User: A glutamate on an exposed strand sits amid the site this nanobody is modelled against. The target is a YhbY family RNA-binding protein from a Pseudomonadota bacterium.

Target: MIFDAATKKRLRADAHQIKPVVMIGQQGHTAAVAAAIDEALVDHELIKVRLRGIERDRRKNVMADICRDLDAEFVALIGTVATLYRARPKKDD

Starting nanobody: DVQLQESGGGLVQAGGSLRLSCAASGSTSGINSMGWWRQAPGKEREFVARIGISGETNLADSVKGRFTISIDSAENTLALQMNRLKPEDTAVYYCFARDGRRYWGQGTQVTVSS

Modelled complex:
């Protein structure tokens, strides 16, 4: 079953306990920001990113663009904090 | 493994509607995002729409207001309702899913005649 309750609950619980590890400033989607987020996803798979100085109506789009470029899941945006997820490579294909 | 099978493509006149479906099978318990990309002849594959496990949706600007994405978790299906279709929407539409990795379907052709 897709979007099953167990998966949703696990992601919420895991995300609740983490603190933002990357900050995005007014410049938004820069190469430096993308590199920092990519590195954080490799290190942690599930991360929070704080957006500072970006207007409310632009935050969703900025994060969606970054996630598309990094092949990452845009899990949630609550206020100024986005939750992102990307699994590390496994031994399978 | 996640297997994705698109359906619902076809030929439609401009201004018309189509509903695409994507059935997911295999190891589906962990999928946290699904959506659609499309590729027109001679162009790069481009993003169309996604829906995440939290219910958050994102649509490309070119389809906002015309396309609606939805999911039936019990049936393991993703749908894309496409209204007010334009010739520019002509493309092969690919379903994708993520469980931390990305999986692609085989694609379904949508052709919008003027």
């Amino acid at each position: 079953m897709i979007f099953d309750a167990a998966t949703k609950k696990r992601l919420r619980a895991d995300a609740h306990q983490i603190k933002p590890v990357v900050m995005i400033g007014q410049q938004g989607h820069t190469a430096a920001v993308a590199a920092a987020i990519d590195e954080a996803l490799v290190d942690h798979e599930l991360i929070k990113v704080r957006l500072r100085g970006i207007e409310r109506d632009r935050r969703k789009n900025v994060m969606a663009d970054i996630c598309r470029d990094l092949d990452a899941e845009f899990v949630a945006l609550i206020g100024t904090v986005a939750t992102l997820y990307r699994a590390r490579p496994k031994k399978d294909d | 493994d996640v297997q994705l099978q698109e359906s619902g493509g076809g030929l439609v006149q401009a201004g018309g509607s189509l509903r695409l479906s994507c059935a997911a099978s295999g190891s589906t318990s962990g999928i946290n995002s699904m959506g659609w990309w499309r590729q027109a002849p001679g162009k790069e594959r481009e993003f169309v729409a996604r829906i995440g496990i939290s219910g958050e949706t994102n649509l490309a600007d070119s389809v906002k207001g015309r396309f609606t994405i939805s999911i039936d978790s019990a049936e393991n299906t993703l749908a894309l309702q496409m209204n007010r279709l334009k010739p520019e929407d002509t493309a092969v539409y690919y379903c994708f899913a993520r469980d931390g990795r990305r999986y692609w379907g085989q694609g379904t052709q949508v052709t919008v005649s003027s």

How do they meet?

Advisor: That glutamate, target E73, touches binder S33, R50 and R98. Nearby, binder isoleucines gather around target F3. Numbering is sequential along each chain and follows no antibody scheme. Nothing here is measured: the structures are predicted, and each effect on binding is a computed judgment of the modelled interface.

User: What does R98A do to the starting design, our initial reference?

Advisor: It gives a predicted loss. Binder R98 forms salt bridges with target D71 and E73, which alanine cannot do. The variant has no reliable pose, so blaming the missing charge is an inference.

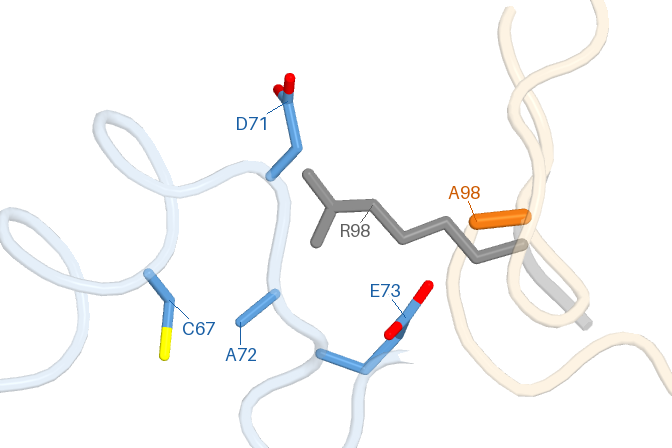
R98A near target D71 and E73, with the old side chain gray, the new one orange and target residues blue. Dashes in these pictures mark polar contacts in a single prediction; only those that persist from model to model count as bonds in the text.

User: And G30R+S54K?

Advisor: The pair ranks far lower. In the reference, binder G30 grazes target D4 and T7, and binder S54 hydrogen-bonds to the backbone of target V75. Long, charged replacements may fit poorly, but the variant cannot be placed with confidence.

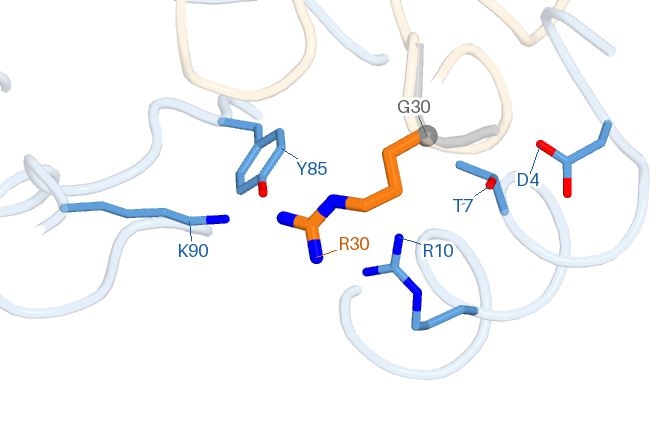
G30R laid onto the earlier pose, near target D4, T7 and R10.

User: What about E56V+D99R?

Advisor: That ranks lower. Binder E56 lies against target K60, while binder D99 only brushes target Y85. Removing an acid beside a lysine could be unfavorable, though the new pose is too uncertain to tell.

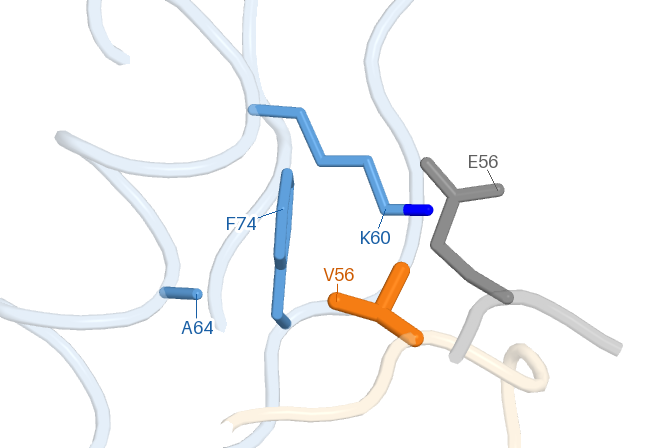
E56V near target K60, A64 and F74.

User: How does I51V+G100R fare?

Advisor: It is a predicted loss. Beforehand, binder I51 rests on target F3, and binder G100 shares a backbone hydrogen bond with target A87. No dependable pose emerges afterward, and the trial cannot separate the substitutions.

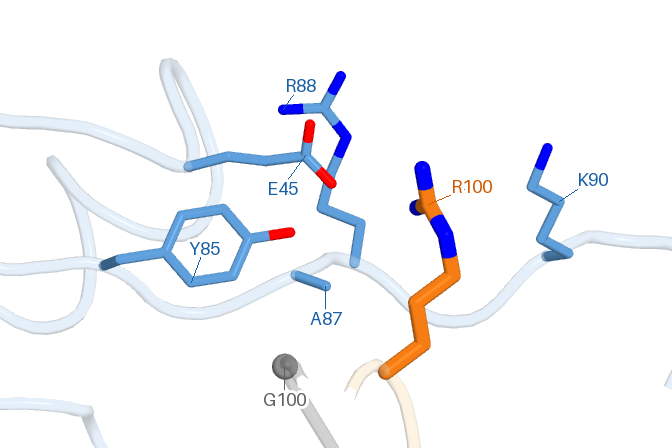
G100R near target A87, R88 and K90.

User: And N32L+G100R?

Advisor: This ranks higher and becomes the reference. Binder N32 touches target L11, whereas L32 lies against target E73 and Y85. Binder R100 trades glycine's bond to target A87 for one to the R88 backbone, and rests along A87 and K90 despite the lysine's like charge. Added packing may explain the result. Since G100R is tolerated here, I51V looks the likelier problem in the previous trial.

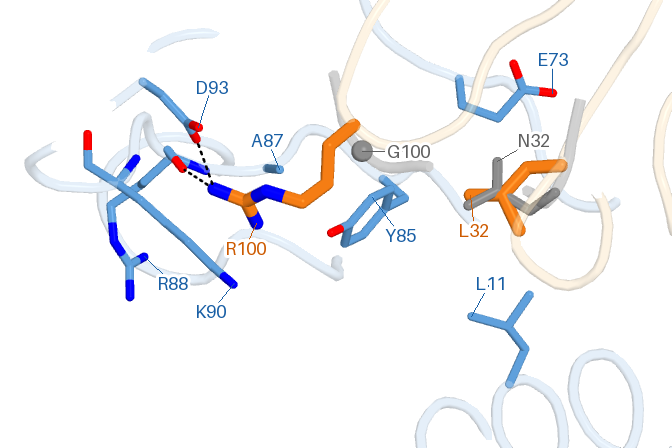
N32L+G100R with target L11, E73, Y85, R88 and K90.

User: What comes of G52R+N58D?

Advisor: A predicted loss. Binder position 52 goes from slight contact to a salt bridge with target E73, and position 58 moves from target A64 to a salt bridge with R68. However, binder R50 loses its own bridge to E73, and binder F47 leaves R68. The new pairings may simply displace useful ones.

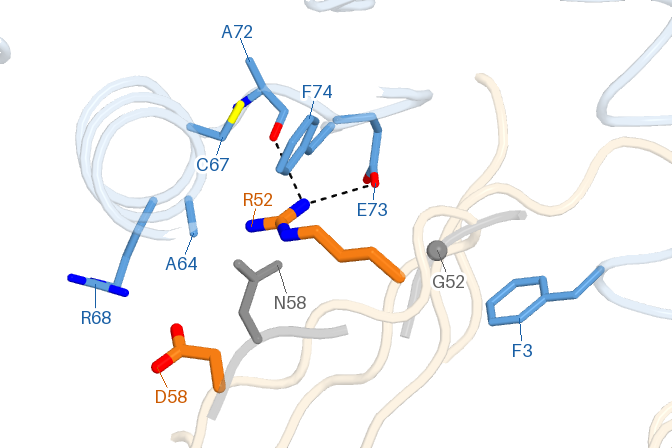
G52R+N58D with target A64, R68 and E73.

User: What does I53L do?

Advisor: It ranks lower. Leucine touches the same target residues as isoleucine: F3, T7, K8 and L11. Binder S29 slips off target D4, but the contacts offer no clear explanation.

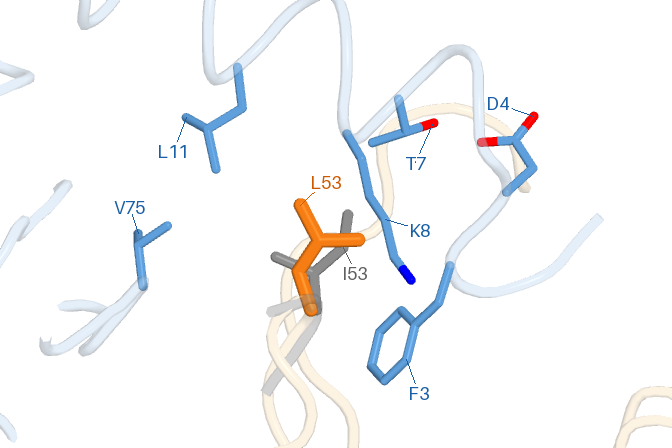
I53L among target F3, T7, K8 and L11.

User: And S33T+S54D?

Advisor: The predicted loss is large. The original serines hydrogen-bond to target E73 and the V75 backbone, respectively, and the variant has no trustworthy pose. Aspartate may be hard to accommodate against a strand, where it would shed water without an obvious charged partner.

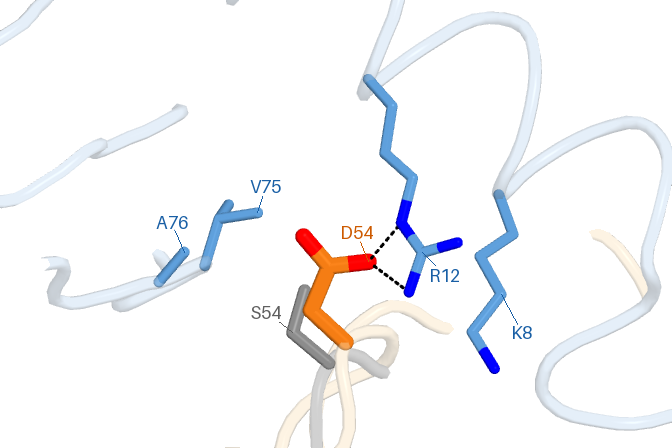
S54D near target K8, R12 and V75.

User: How about S54M+R98K?

Advisor: It brings a predicted gain, and both substitutions carry forward. Binder M54 gives up serine's bond to target V75, spreads across target F74, V75, A76 and L77, and bonds through its backbone to target K60. Binder K98 keeps the salt bridge to target D71 and adds one to E73, which R98 lacks in the outgoing reference. A flexible hydrophobe plausibly suits that nonpolar strand, but either substitution could be responsible.

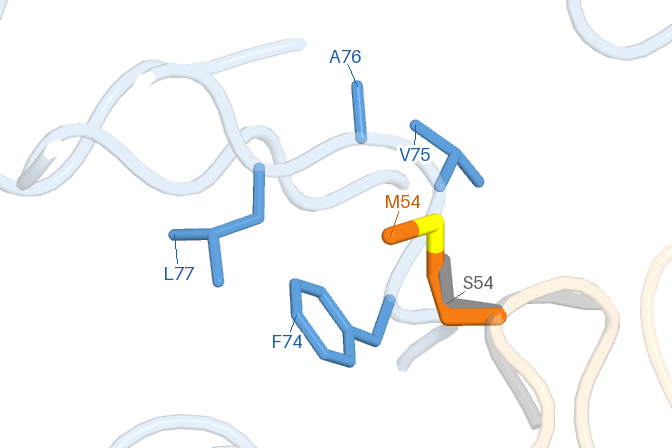
S54M along target F74 to L77, with the old binder laid onto the new pose.

User: What happens with G52E+I53F?

Advisor: The design ranks far lower. Where binder G52 hardly meets the target, E52 bonds to the target F74 backbone but puts a negative charge beside target E73. Binder F53 adds target L11 and V75 to isoleucine's F3 and K8, while binder M54 shifts toward the helix. Repulsion and crowding are both plausible.

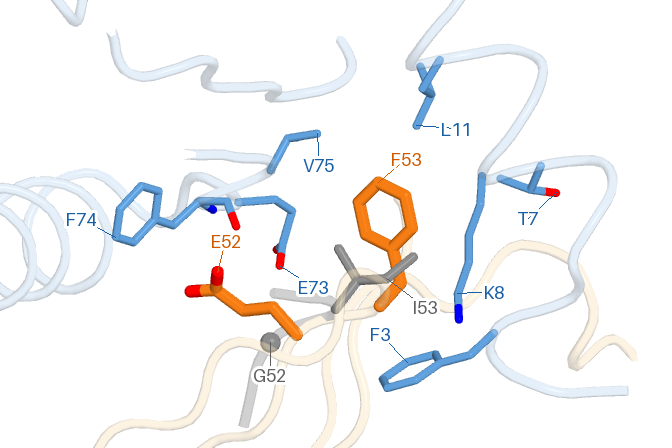
G52E+I53F with target F3, L11, E73 and F74.

User: And I53P alone?

Advisor: A large predicted loss follows. Proline keeps target F3 but exchanges K8 for L11 and V75, and binder M54 loses target K60 and F74. Proline's ring restricts the backbone, so it may distort CDR2.

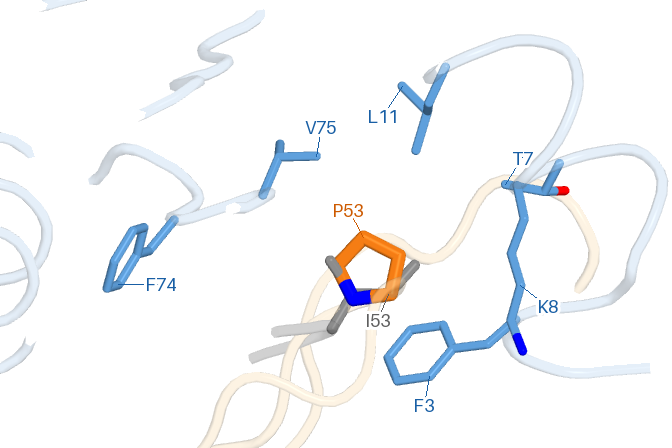
I53P near target F3, K8, L11 and V75.

User: What about N58G?

Advisor: It ranks lower. Binder N58 hydrogen-bonds to the backbone of target A64 and leans on A64 and R68. Glycine holds no lasting contact, which suggests that the side chain helps seat CDR2 against this helix.

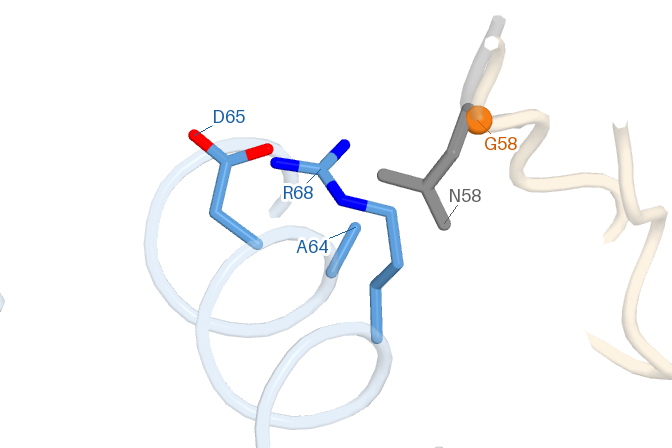
N58G beside target A64, D65 and R68.

User: How does T28Y+N58R compare?

Advisor: It ranks far lower than the reference. Binder Y28 stays on target I2 but loses threonine's hydrogen bond to the target M1 backbone. Binder R58 keeps asparagine's contacts while bringing positive charge close to target R68. The lost bond, the repulsion or both could matter.

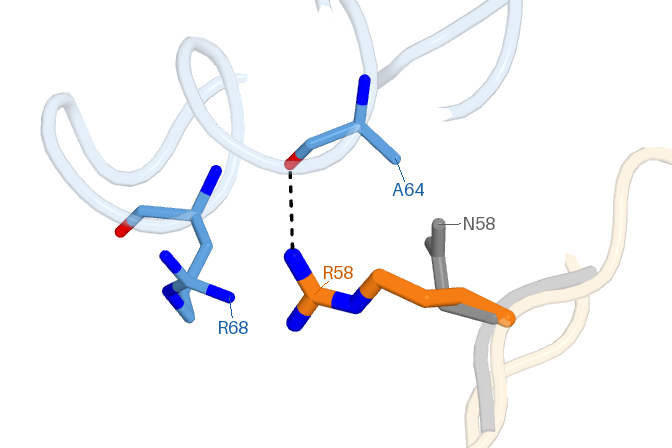
N58R near target A64 and R68, with the old binder laid onto the new pose.

User: And T28D+I53L?

Advisor: That is a predicted loss. Binder D28 only skims target M1, giving up the backbone bond and the contact with target I2. Binder L53 keeps target F3 and K8 and adds V75. Because I53L also ranks lower by itself, aspartate's share is unclear.

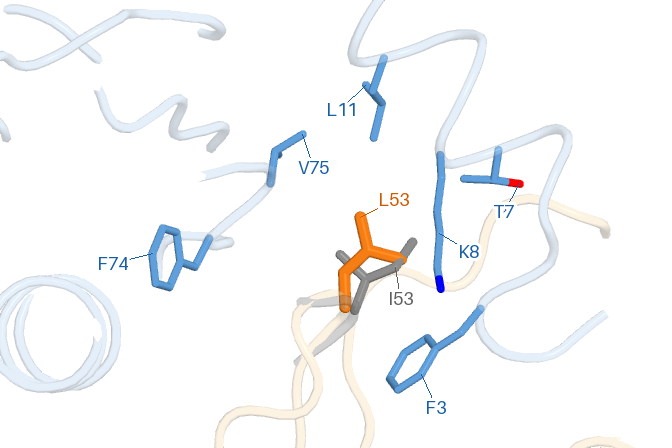
I53L near target F3, K8 and V75.

User: What does S33T+L59R give?

Advisor: It ranks lower. Binder T33 preserves serine's hydrogen bond to target E73, and position 59 goes from brushing target R68 to no stable contact. Binder R50, though, loses its salt bridge with E73 and meets R68 instead. That bridge also disappears with G52R+N58D, hinting that it is worth protecting.

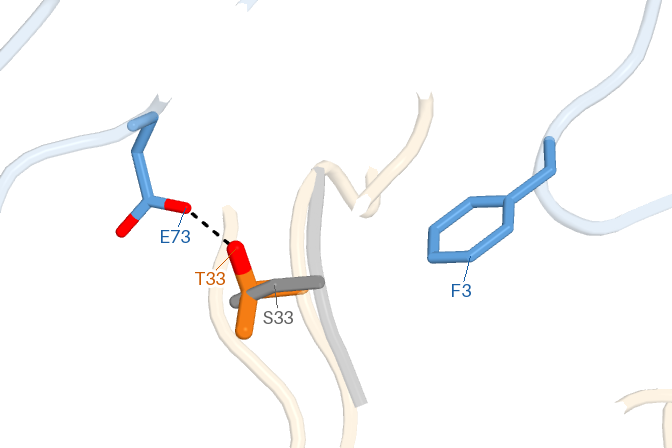
S33T beside target F3 and E73.

User: And S33G+R102Q?

Advisor: Here there is a large predicted loss. Binder G33 cannot make serine's hydrogen bond to target E73, and binder Q102 reduces a salt bridge with target D71 to a hydrogen bond. Together they probably leave the acidic patch less well matched.

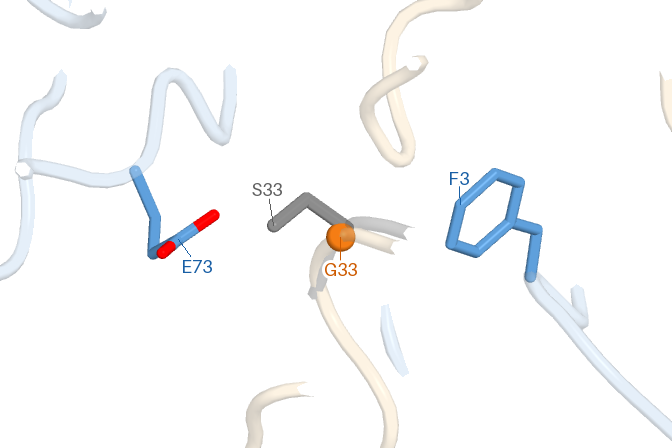
S33G beside target F3 and E73.

User: How about I53V+G55V?

Advisor: The pair ranks lower. Binder V53 still touches target F3 and K8, and position 55 has no persistent contact before or after. The contacts do not account for this, although the smaller valine may fill the space at 53 less well.

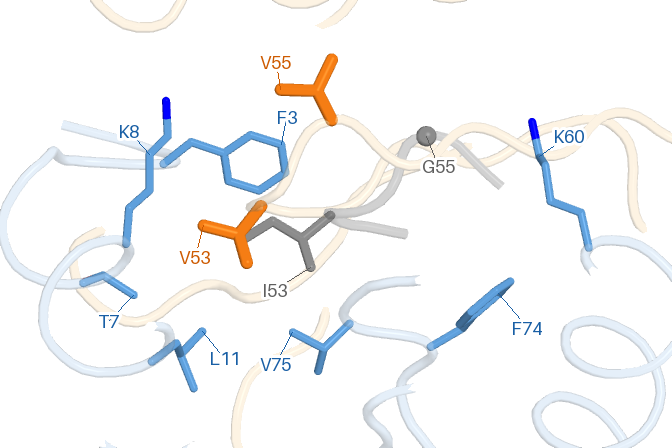
I53V+G55V near target F3, K8 and K60.

User: And G55E?

Advisor: It ranks about level, so the reference stays. Glycine has no steady partner, and glutamate merely grazes target K8. This binder position seems too peripheral for the charge to count.

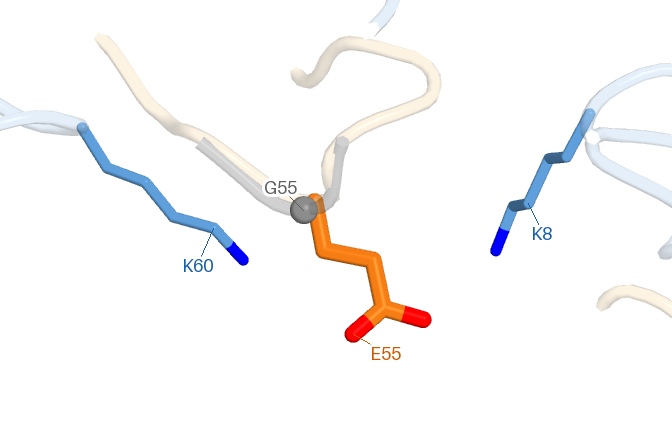
G55E near target K8 and K60.

User: What does G52H do?

Advisor: It yields a predicted gain and is kept. Binder G52 scarcely reaches target F3, whereas H52 nestles against target E73 and F74, hydrogen-bonding to E73 and the F74 backbone. Binder R50 retains its salt bridge and gains a bond to the target A72 backbone, though binder M54 loses its bond to target K60. Histidine can make hydrogen bonds while neutral, so it may avoid both glutamate's repulsion and arginine's competition with R50. Those two come only in paired substitutions, which makes the comparison tentative.

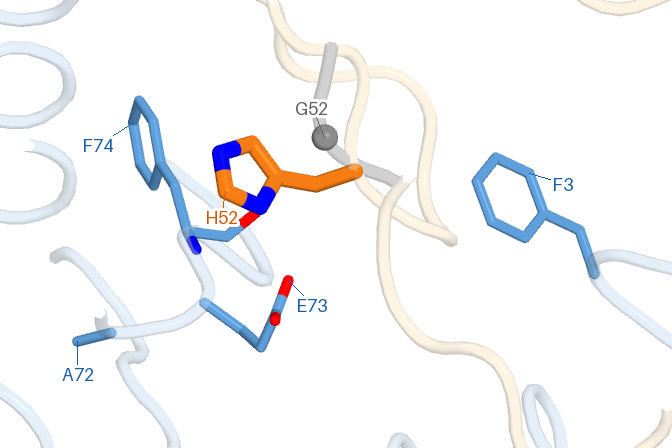
G52H with target F3, A72, E73 and F74.

User: Which design comes out best overall?

Advisor: The one carrying N32L+G52H+S54M+R98K+G100R. It ranks far higher than the start, and its interface is predicted with confidence.

Final nanobody: DVQLQESGGGLVQAGGSLRLSCAASGSTSGILSMGWWRQAPGKEREFVARIHIMGETNLADSVKGRFTISIDSAENTLALQMNRLKPEDTAVYYCFAKDRRRYWGQGTQVTVSS

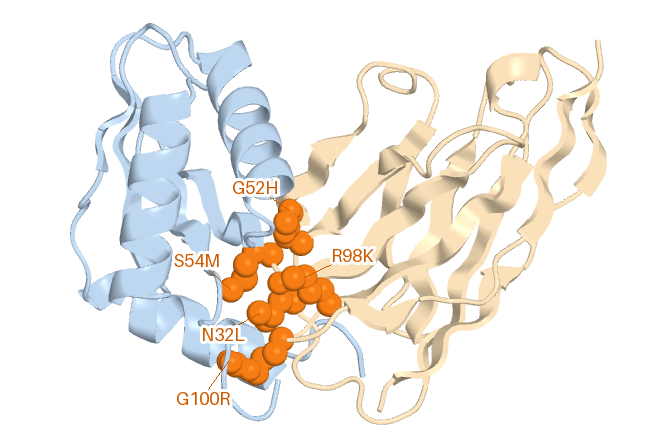
The final complex, with the target pale blue, the binder pale orange and side chains that differ from the start as orange spheres.

User: So what does this target want from a binder?

Advisor: The predictions favor hydrogen-bonding and positive side chains around its acidic patch. In the final model, binder S33 and H52 hydrogen-bond to target E73, binder R50 and K98 form salt bridges with it, and binder R102 pairs with target D71. Of the retained substitutions, only G52H shows a predicted gain in isolation.

They also favor well-fitted hydrophobes. Binder I31, M34, I51, I53 and I71 surround target F3, with isoleucine preferred at 53 over leucine or proline. Binder L32 lies against target E73 and Y85, and binder M54 ends up between target V75 and the helix bearing K8, L11 and R12. Toward the edges, the preferred design keeps small neutral polar residues at binder T28 and N58, while binder R100 reaches the target R88 backbone and D93.

The predictions argue against proline at binder 53, stripping the side chain from 58 or 98, and pulling R50 away from target E73. Less certainly, since the evidence comes from paired substitutions, they disfavor either charge at binder 54, an acid beside target E73 and an added base beside target R68.